Target, an ArsR family transcriptional regulator from a Thermoplasmata archaeon: MAKISLMGSIDDELELLERHIRMLRTLRENEPMGIIRLSEHLRIPQHKIRYSLRMLEKEGLIKPTPEGAICSPEAEKYIFELDEAIADAIVNLKRIRRMVRDSL

Starting binder, a nanobody numbered sequentially along its chain: QVKLEESGGGLVQAGRSLRLSCAASEHSDFDLPMGWFRQAPGKERESVAVISWDGEYTSYADSVKGRFTISRDNAKKTLYLQMNSLKPEDTAVYYCAADEWDTSEDLSWGQGTQVTVSS

All structures and effects on binding here are computed predictions, not measurements.

## Trial 1: position 104

Problem: True or false: with S to A at position 104 in CDR3, the binder is predicted to bind less well than the starting design.

Solution: False; it is expected to bind about as well. The serine only grazes target I35 and I36, and alanine makes no lasting contact, so little seems to be at stake here. The starting design remains the incumbent.

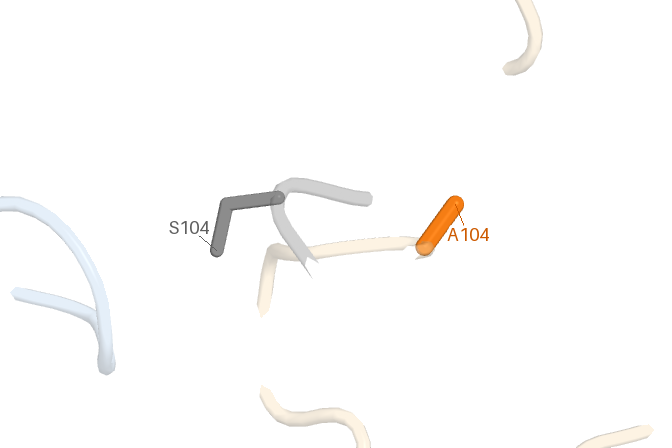
S to A at position 104, old binder overlaid on the new pose, with the old side chain gray, the new orange, and no target residue (otherwise blue) near enough to draw. Only one of the repeated predictions is pictured each time, with dashes for its possible hydrogen bonds; some don't hold up in repeat predictions, and the text doesn't count them.

## Trial 2: position 50

Problem: What is the expected affinity change for V to I at position 50 in CDR2?

Solution: A large decrease, and the mutation is dropped. Binder V50 rests against target P64, T65 and P66, where a strand runs into a loop. The isoleucine variant cannot be placed reliably on the target, which suggests a fit too snug for one more carbon.

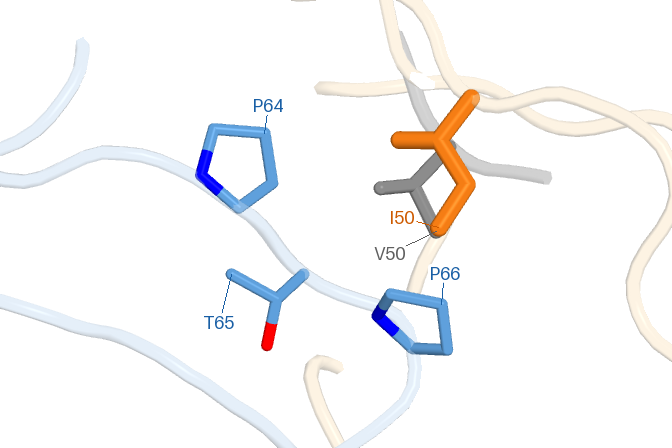
V to I at position 50, with target P64, T65 and P66.

## Trial 3: positions 105 and 107

Problem: Do E to D at position 105 and L to V at position 107, both in CDR3, favour predicted binding or disfavour it?

Solution: They favour it, and this variant becomes the incumbent. Both side chains are peripheral: residue 105 still brushes target Q46 but no longer I36, and residue 107 still brushes R50. Elsewhere, binder D99 gains packing on target R54, and binder S104 on target I35. The shorter side chains may let the loop settle closer, though neither can be credited alone.

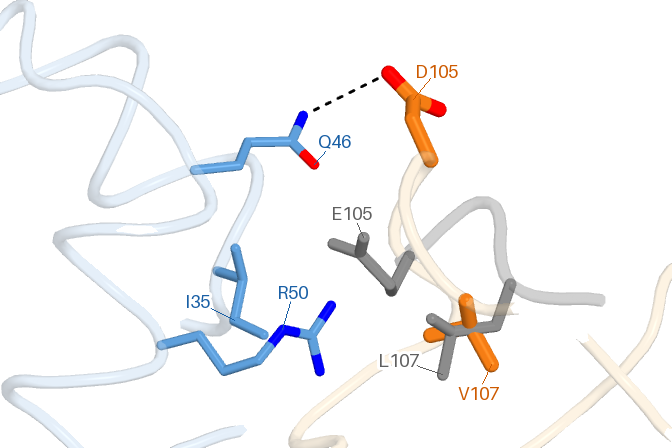
E to D at position 105 and L to V at position 107, with target I35, Q46 and R50.

## Trial 4: positions 31 and 99

Problem: True or false: with D to N at position 31 in CDR1 and D to S at position 99 in CDR3, predicted binding falls below the incumbent's.

Solution: True, far below, so neither is kept. Binder D31 forms a salt bridge with target K58, while binder D99 bridges to R54 and hydrogen-bonds to R50 through its backbone. The variant has no dependable pose. Removing two negative charges facing a basic helix is the likely cause.

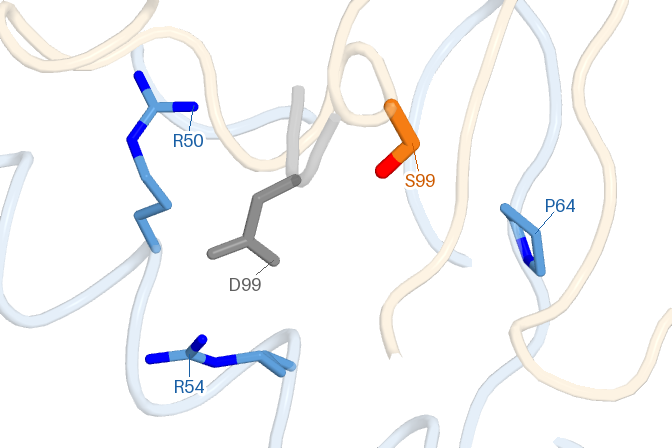
D to S at position 99, overlaid on the earlier design's pose, with target R50, R54 and P64.

## Trial 5: position 52

Problem: How is affinity expected to change with S to N at position 52 in CDR2?

Solution: It decreases, and serine stays. Serine hardly reaches target E57 and P64, whereas asparagine packs on both and hydrogen-bonds to E57. However, binder P33 loses its own contact with E57, so the new bond may come at the cost of existing packing.

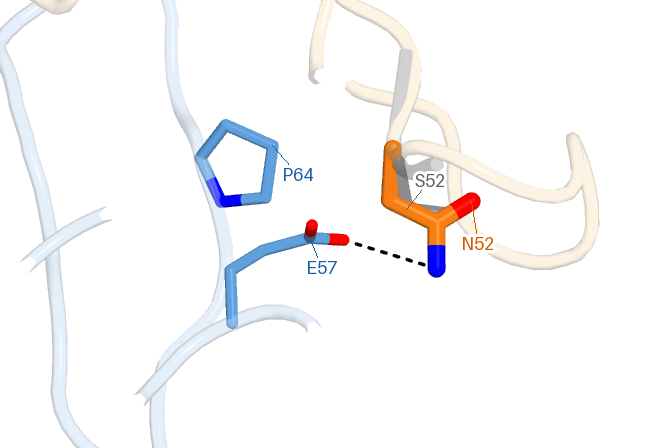
S to N at position 52, with target E57 and P64.

## Trial 6: positions 59 and 107

Problem: Do S to V at position 59 in CDR2 and V to A at position 107 in CDR3 help or hinder modelled binding?

Solution: They hinder it greatly and are discarded. Residue 59 moves from target T65 to P66, and residue 107 loses its faint contact with R50. Binder P33 and S52 gain packing on target P64, but the salt bridges from binder D99 to R54 and from binder E100 to R50 disappear. The binder appears to shift at the expense of its charge pairs.

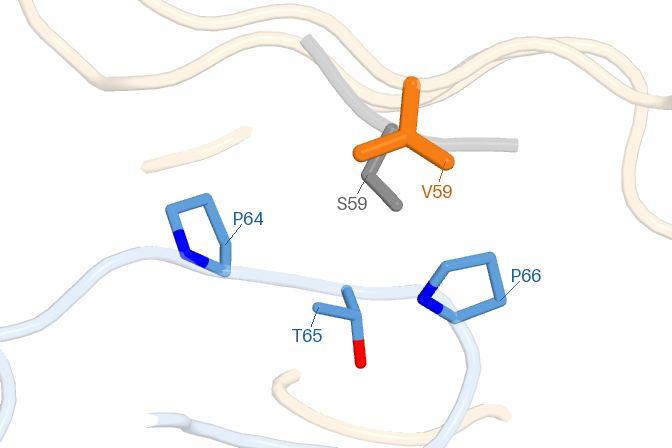
S to V at position 59, with target P64, T65 and P66.

## Trial 7: positions 57 and 103

Problem: True or false: with Y to D at position 57 in CDR2 and T to P at position 103 in CDR3, predicted binding is weaker than the incumbent's.

Solution: True, so the incumbent stands. Tyrosine lies on target K63 and P64; aspartate gains a salt bridge to K63 but gives up P64. Proline loses threonine's light touch on target I36, and binder S104 lets go of target I35 and R50. An exposed charge pair may be a poor substitute for aromatic packing, though the proline could also be responsible.

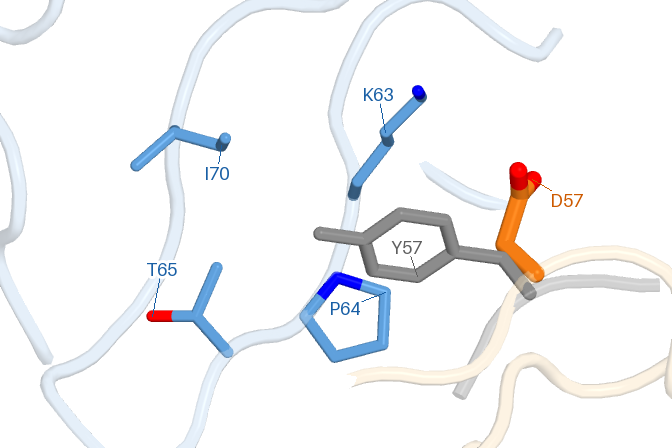
Y to D at position 57, with target K63, P64, T65 and I70.

## Trial 8: position 98

Problem: What affinity change is expected from A to R at position 98 in CDR3?

Solution: A decrease, so alanine stays. Alanine just skims target R50, while arginine brings a positive charge close to target R54. Repulsion plausibly explains why binder D99 stops packing on R54; binder S104 also leaves target I35.

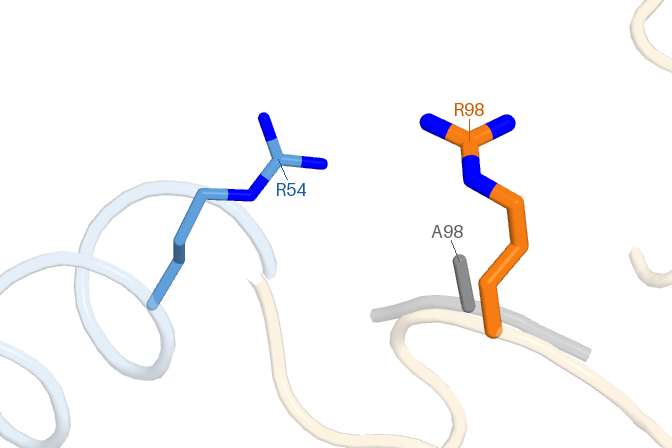
A to R at position 98, with target R54.

## Trial 9: position 31

Problem: Does D to Y at position 31 in CDR1 favour or disfavour predicted binding?

Solution: It disfavours it and is dropped. The salt bridge to target K58 gives way to a glancing contact, and binder S104 and D106 lose their bonds to target R50. As a single mutation, this supports the inference that the negative charge at 31 matters.

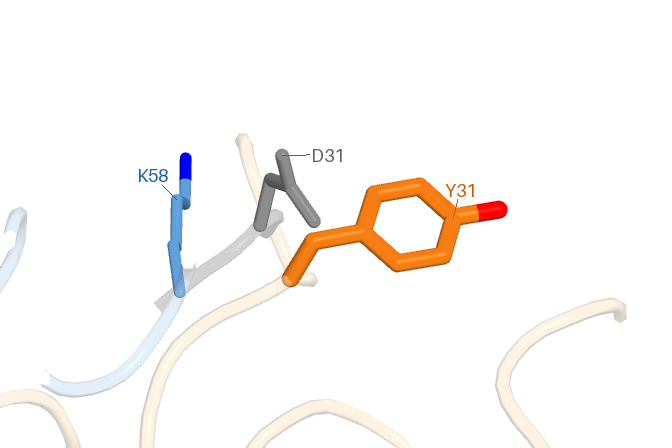
D to Y at position 31, with target K58.

## Trial 10: position 57

Problem: True or false: with Y to W at position 57 in CDR2, the binder is predicted to bind less well than the incumbent.

Solution: False; it is expected to bind better and becomes the incumbent. Tryptophan keeps tyrosine's packing on target K63 and P64, reaches I70, and hydrogen-bonds to the P64 backbone. Its broader ring and NH donor appear to suit these strands.

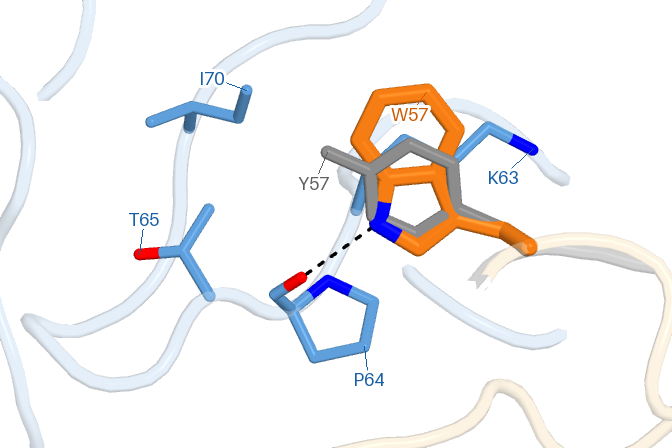
Y to W at position 57, with target K63, P64, T65 and I70.

## Trial 11: positions 31 and 59

Problem: What is the expected affinity change for D to A at position 31 in CDR1 with S to V at position 59 in CDR2?

Solution: A large decrease; neither is kept. Alanine cannot form the salt bridge to target K58, and valine again trades target T65 for P66. Binder D102 and S104 lose their hold on target I35, despite new contacts at P64 and G68. Both positions have featured in earlier setbacks, so either could contribute.

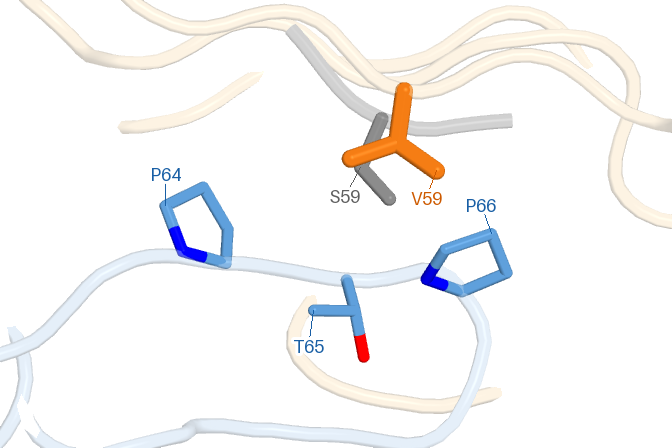
S to V at position 59, with target P64, T65 and P66.

## Trial 12: positions 32 and 104

Problem: Do L to V at position 32 in CDR1 and S to Y at position 104 in CDR3 favour modelled binding or disfavour it?

Solution: They disfavour it, and the incumbent holds. Valine packs on target R54, as leucine does. Serine at 104 by now packs on target I35 and hydrogen-bonds to R50; tyrosine exchanges both for I36. The salt bridge to R50 also passes from binder E100 to D99. Tyrosine may be too bulky here, but its effect is not isolated.

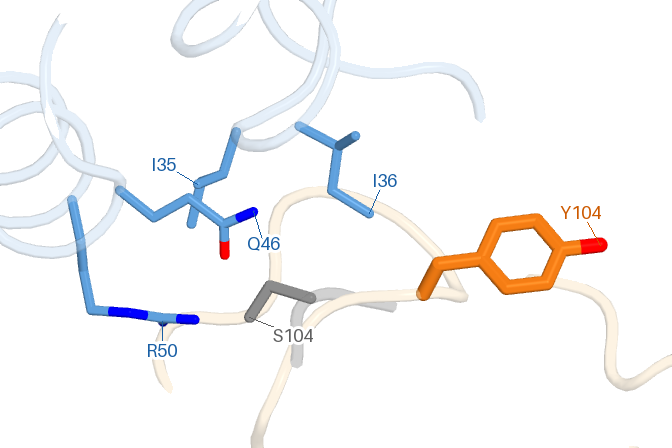
S to Y at position 104, with target I35, I36, Q46 and R50.

## Trial 13: position 33

Problem: True or false: with P to Y at position 33 in CDR1, predicted binding no longer matches the incumbent's.

Solution: True; it is far weaker, and proline stays. Binder P33 sits against target E57, and no credible pose emerges with tyrosine. The large ring probably lacks room, and losing proline's rigidity may also unsettle the loop.

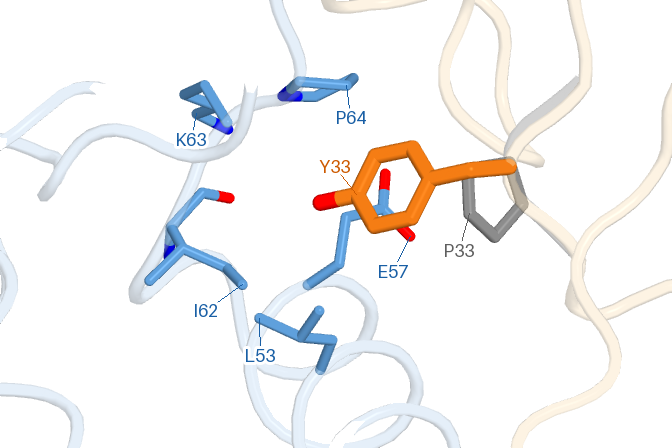
P to Y at position 33, overlaid on the earlier design's pose, with target L53, E57, I62, K63 and P64.

## Trial 14: position 100

Problem: How is affinity expected to change with E to P at position 100 in CDR3?

Solution: It increases, giving a new incumbent. Glutamate's salt bridge to target R50 goes, and proline only brushes T65. Binder D99 takes over the bridge in place of its backbone hydrogen bond to R50, while binder S104 leaves target I35. These exchanges do not clearly explain the gain; proline may stiffen the loop in a useful shape.

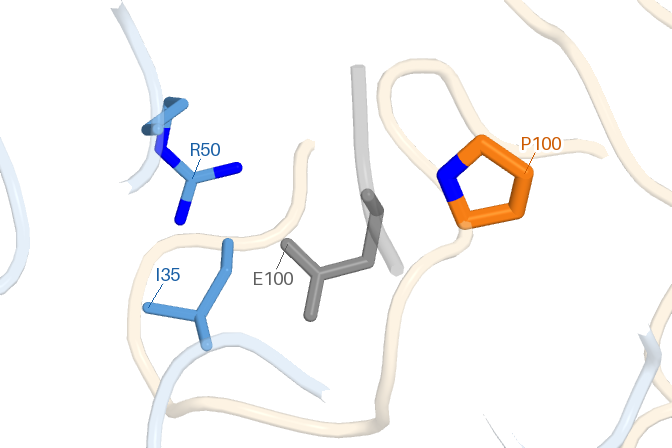
E to P at position 100, with target I35 and R50.

## Trial 15: position 101

Problem: Does W to H at position 101 in CDR3 help or hinder predicted binding?

Solution: It hinders it severely and is rejected. Tryptophan nestles among target I35, L53, E57, I62, P64 and A69. Histidine packs only on L53 and G68, with a backbone hydrogen bond to I35, and binder D102 replaces D99 as the partner of target R50. The smaller, more polar ring seems unable to fill this mostly hydrophobic pocket.

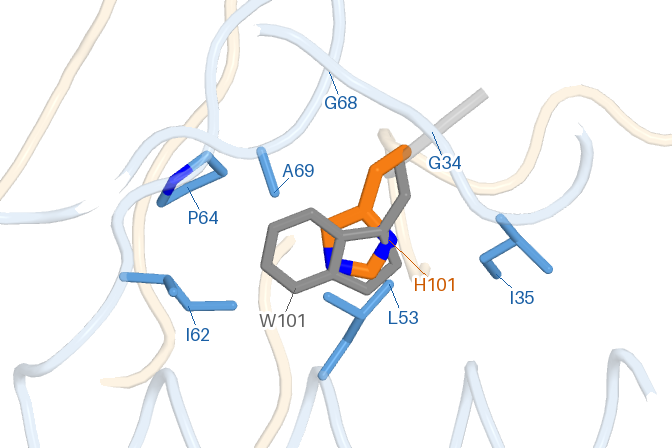
W to H at position 101, with target G34, I35, L53, I62, P64, G68 and A69.

## Trial 16: positions 51 and 104

Problem: True or false: with I to L at position 51 in CDR2 and S to D at position 104 in CDR3, modelled binding is weaker than the incumbent's.

Solution: True, so neither is kept. Residue 51 grazes target P64 either way. Aspartate keeps serine's current packing on target I36 and turns its hydrogen bond with R50 into a salt bridge. The contacts do not account for the decline.

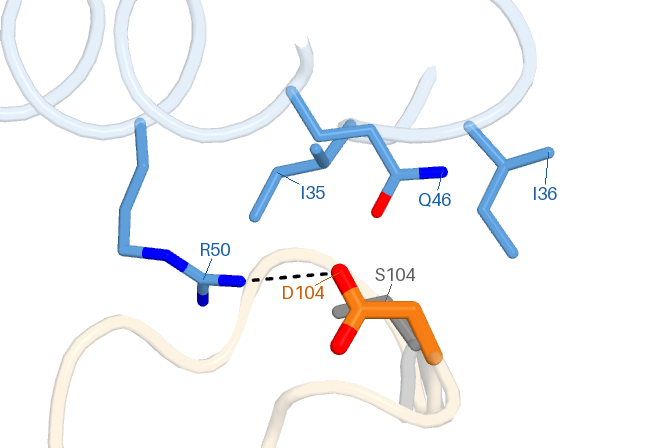
S to D at position 104, with target I35, I36, Q46 and R50.

## Trial 17: positions 100 and 104

Problem: What affinity change is expected from P to V at position 100 with S to I at position 104, both in CDR3?

Solution: A large decrease; the incumbent stands. Neither new side chain holds a lasting contact, so proline's touch on target T65 and serine's contacts with I36 and R50 vanish. Binder D102 also loses its packing on target I35 and its bond to the I36 backbone. The loop seems to rearrange, through either mutation or both.

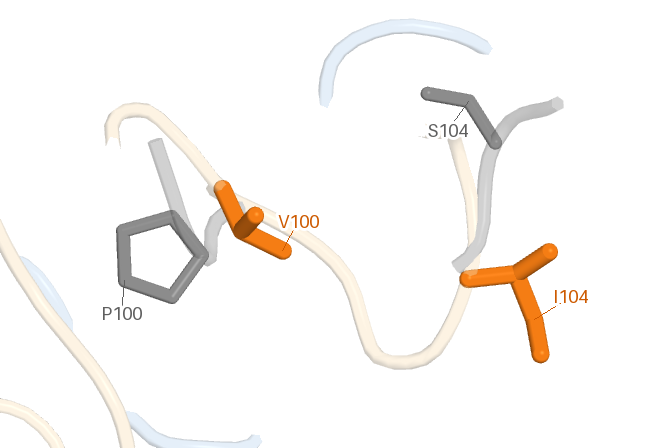
P to V at position 100 and S to I at position 104, old binder overlaid on the new pose, with no target residue near enough to draw.

## Trial 18: position 53

Problem: Does W to K at position 53 in CDR2 favour or disfavour predicted binding?

Solution: It strongly disfavours it, and tryptophan stays. Binder W53 covers target E57 and K58, with a backbone hydrogen bond to E57. Lysine retains only packing on E57, and the salt bridges from binder D31 to K58 and from binder D99 to R50 break. Losing the flat ring and adding positive charge near K58 may both hurt.

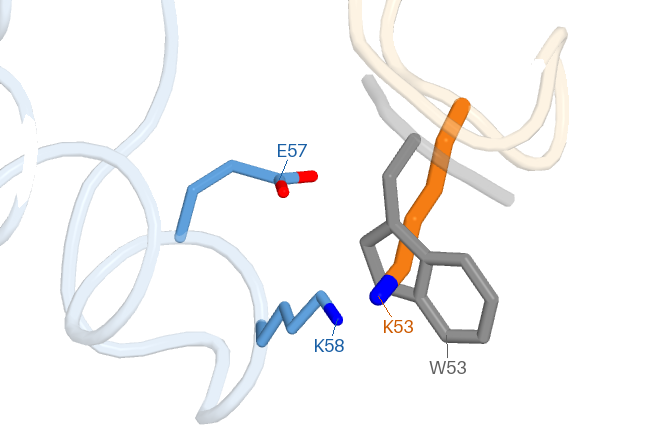
W to K at position 53, with target E57 and K58.

## Trial 19: positions 59 and 99

Problem: True or false: with S to T at position 59 in CDR2 and D to Y at position 99 in CDR3, predicted binding falls below the incumbent's.

Solution: True, far below, so both are dropped. Threonine loosens serine's packing on target T65 to a graze. Tyrosine lies against target R50 and R54 but cannot form aspartate's salt bridges, and new bridges from binder D29 and D31 to R54 do not compensate. The lost charge is a likely cause, though not isolated.

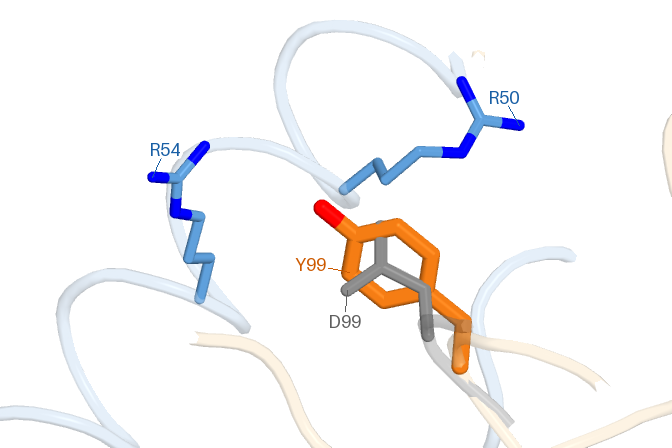
D to Y at position 99, with target R50 and R54.

## What this target wants

The best design comes from trial 14 and carries Y to W at position 57, E to P at position 100, E to D at position 105 and L to V at position 107. It is predicted to bind far better than the starting design, with a confidently modelled interface.

Final sequence: QVKLEESGGGLVQAGRSLRLSCAASEHSDFDLPMGWFRQAPGKERESVAVISWDGEWTSYADSVKGRFTISRDNAKKTLYLQMNSLKPEDTAVYYCAADPWDTSDDVSWGQGTQVTVSS

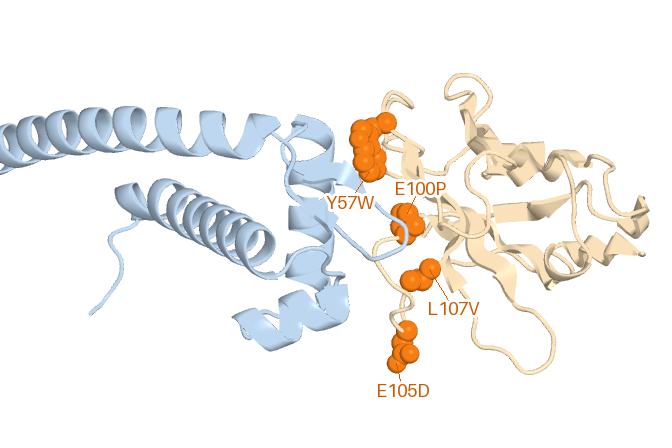
The final complex, with the target pale blue, the binder pale orange, and side chains that differ from the start as orange spheres.

The predictions favour large aromatics at three binder positions: W101 in the pocket around target I35, L53 and I62, W53 over target E57 and K58, and W57 on target K63, P64 and I70. They also favour acids facing the basic helix, with binder D31 pairing with K58, D99 with R50 and R54, and D106 with R50.

Between these anchors, they favour compact residues: binder P33 against target E57, V50 and S59 along target P64 to P66, and serine at 52. In CDR3, they favour proline at 100, with D102 bonding to the backbone of target I35 and I36, and a small residue at 104.

They argue against enlarging the snug positions, stripping the acids at 31 and 99, and placing positive charge near the basic helix. An added hydrogen bond or salt bridge is no guarantee of a predicted gain, particularly when existing packing is lost in exchange.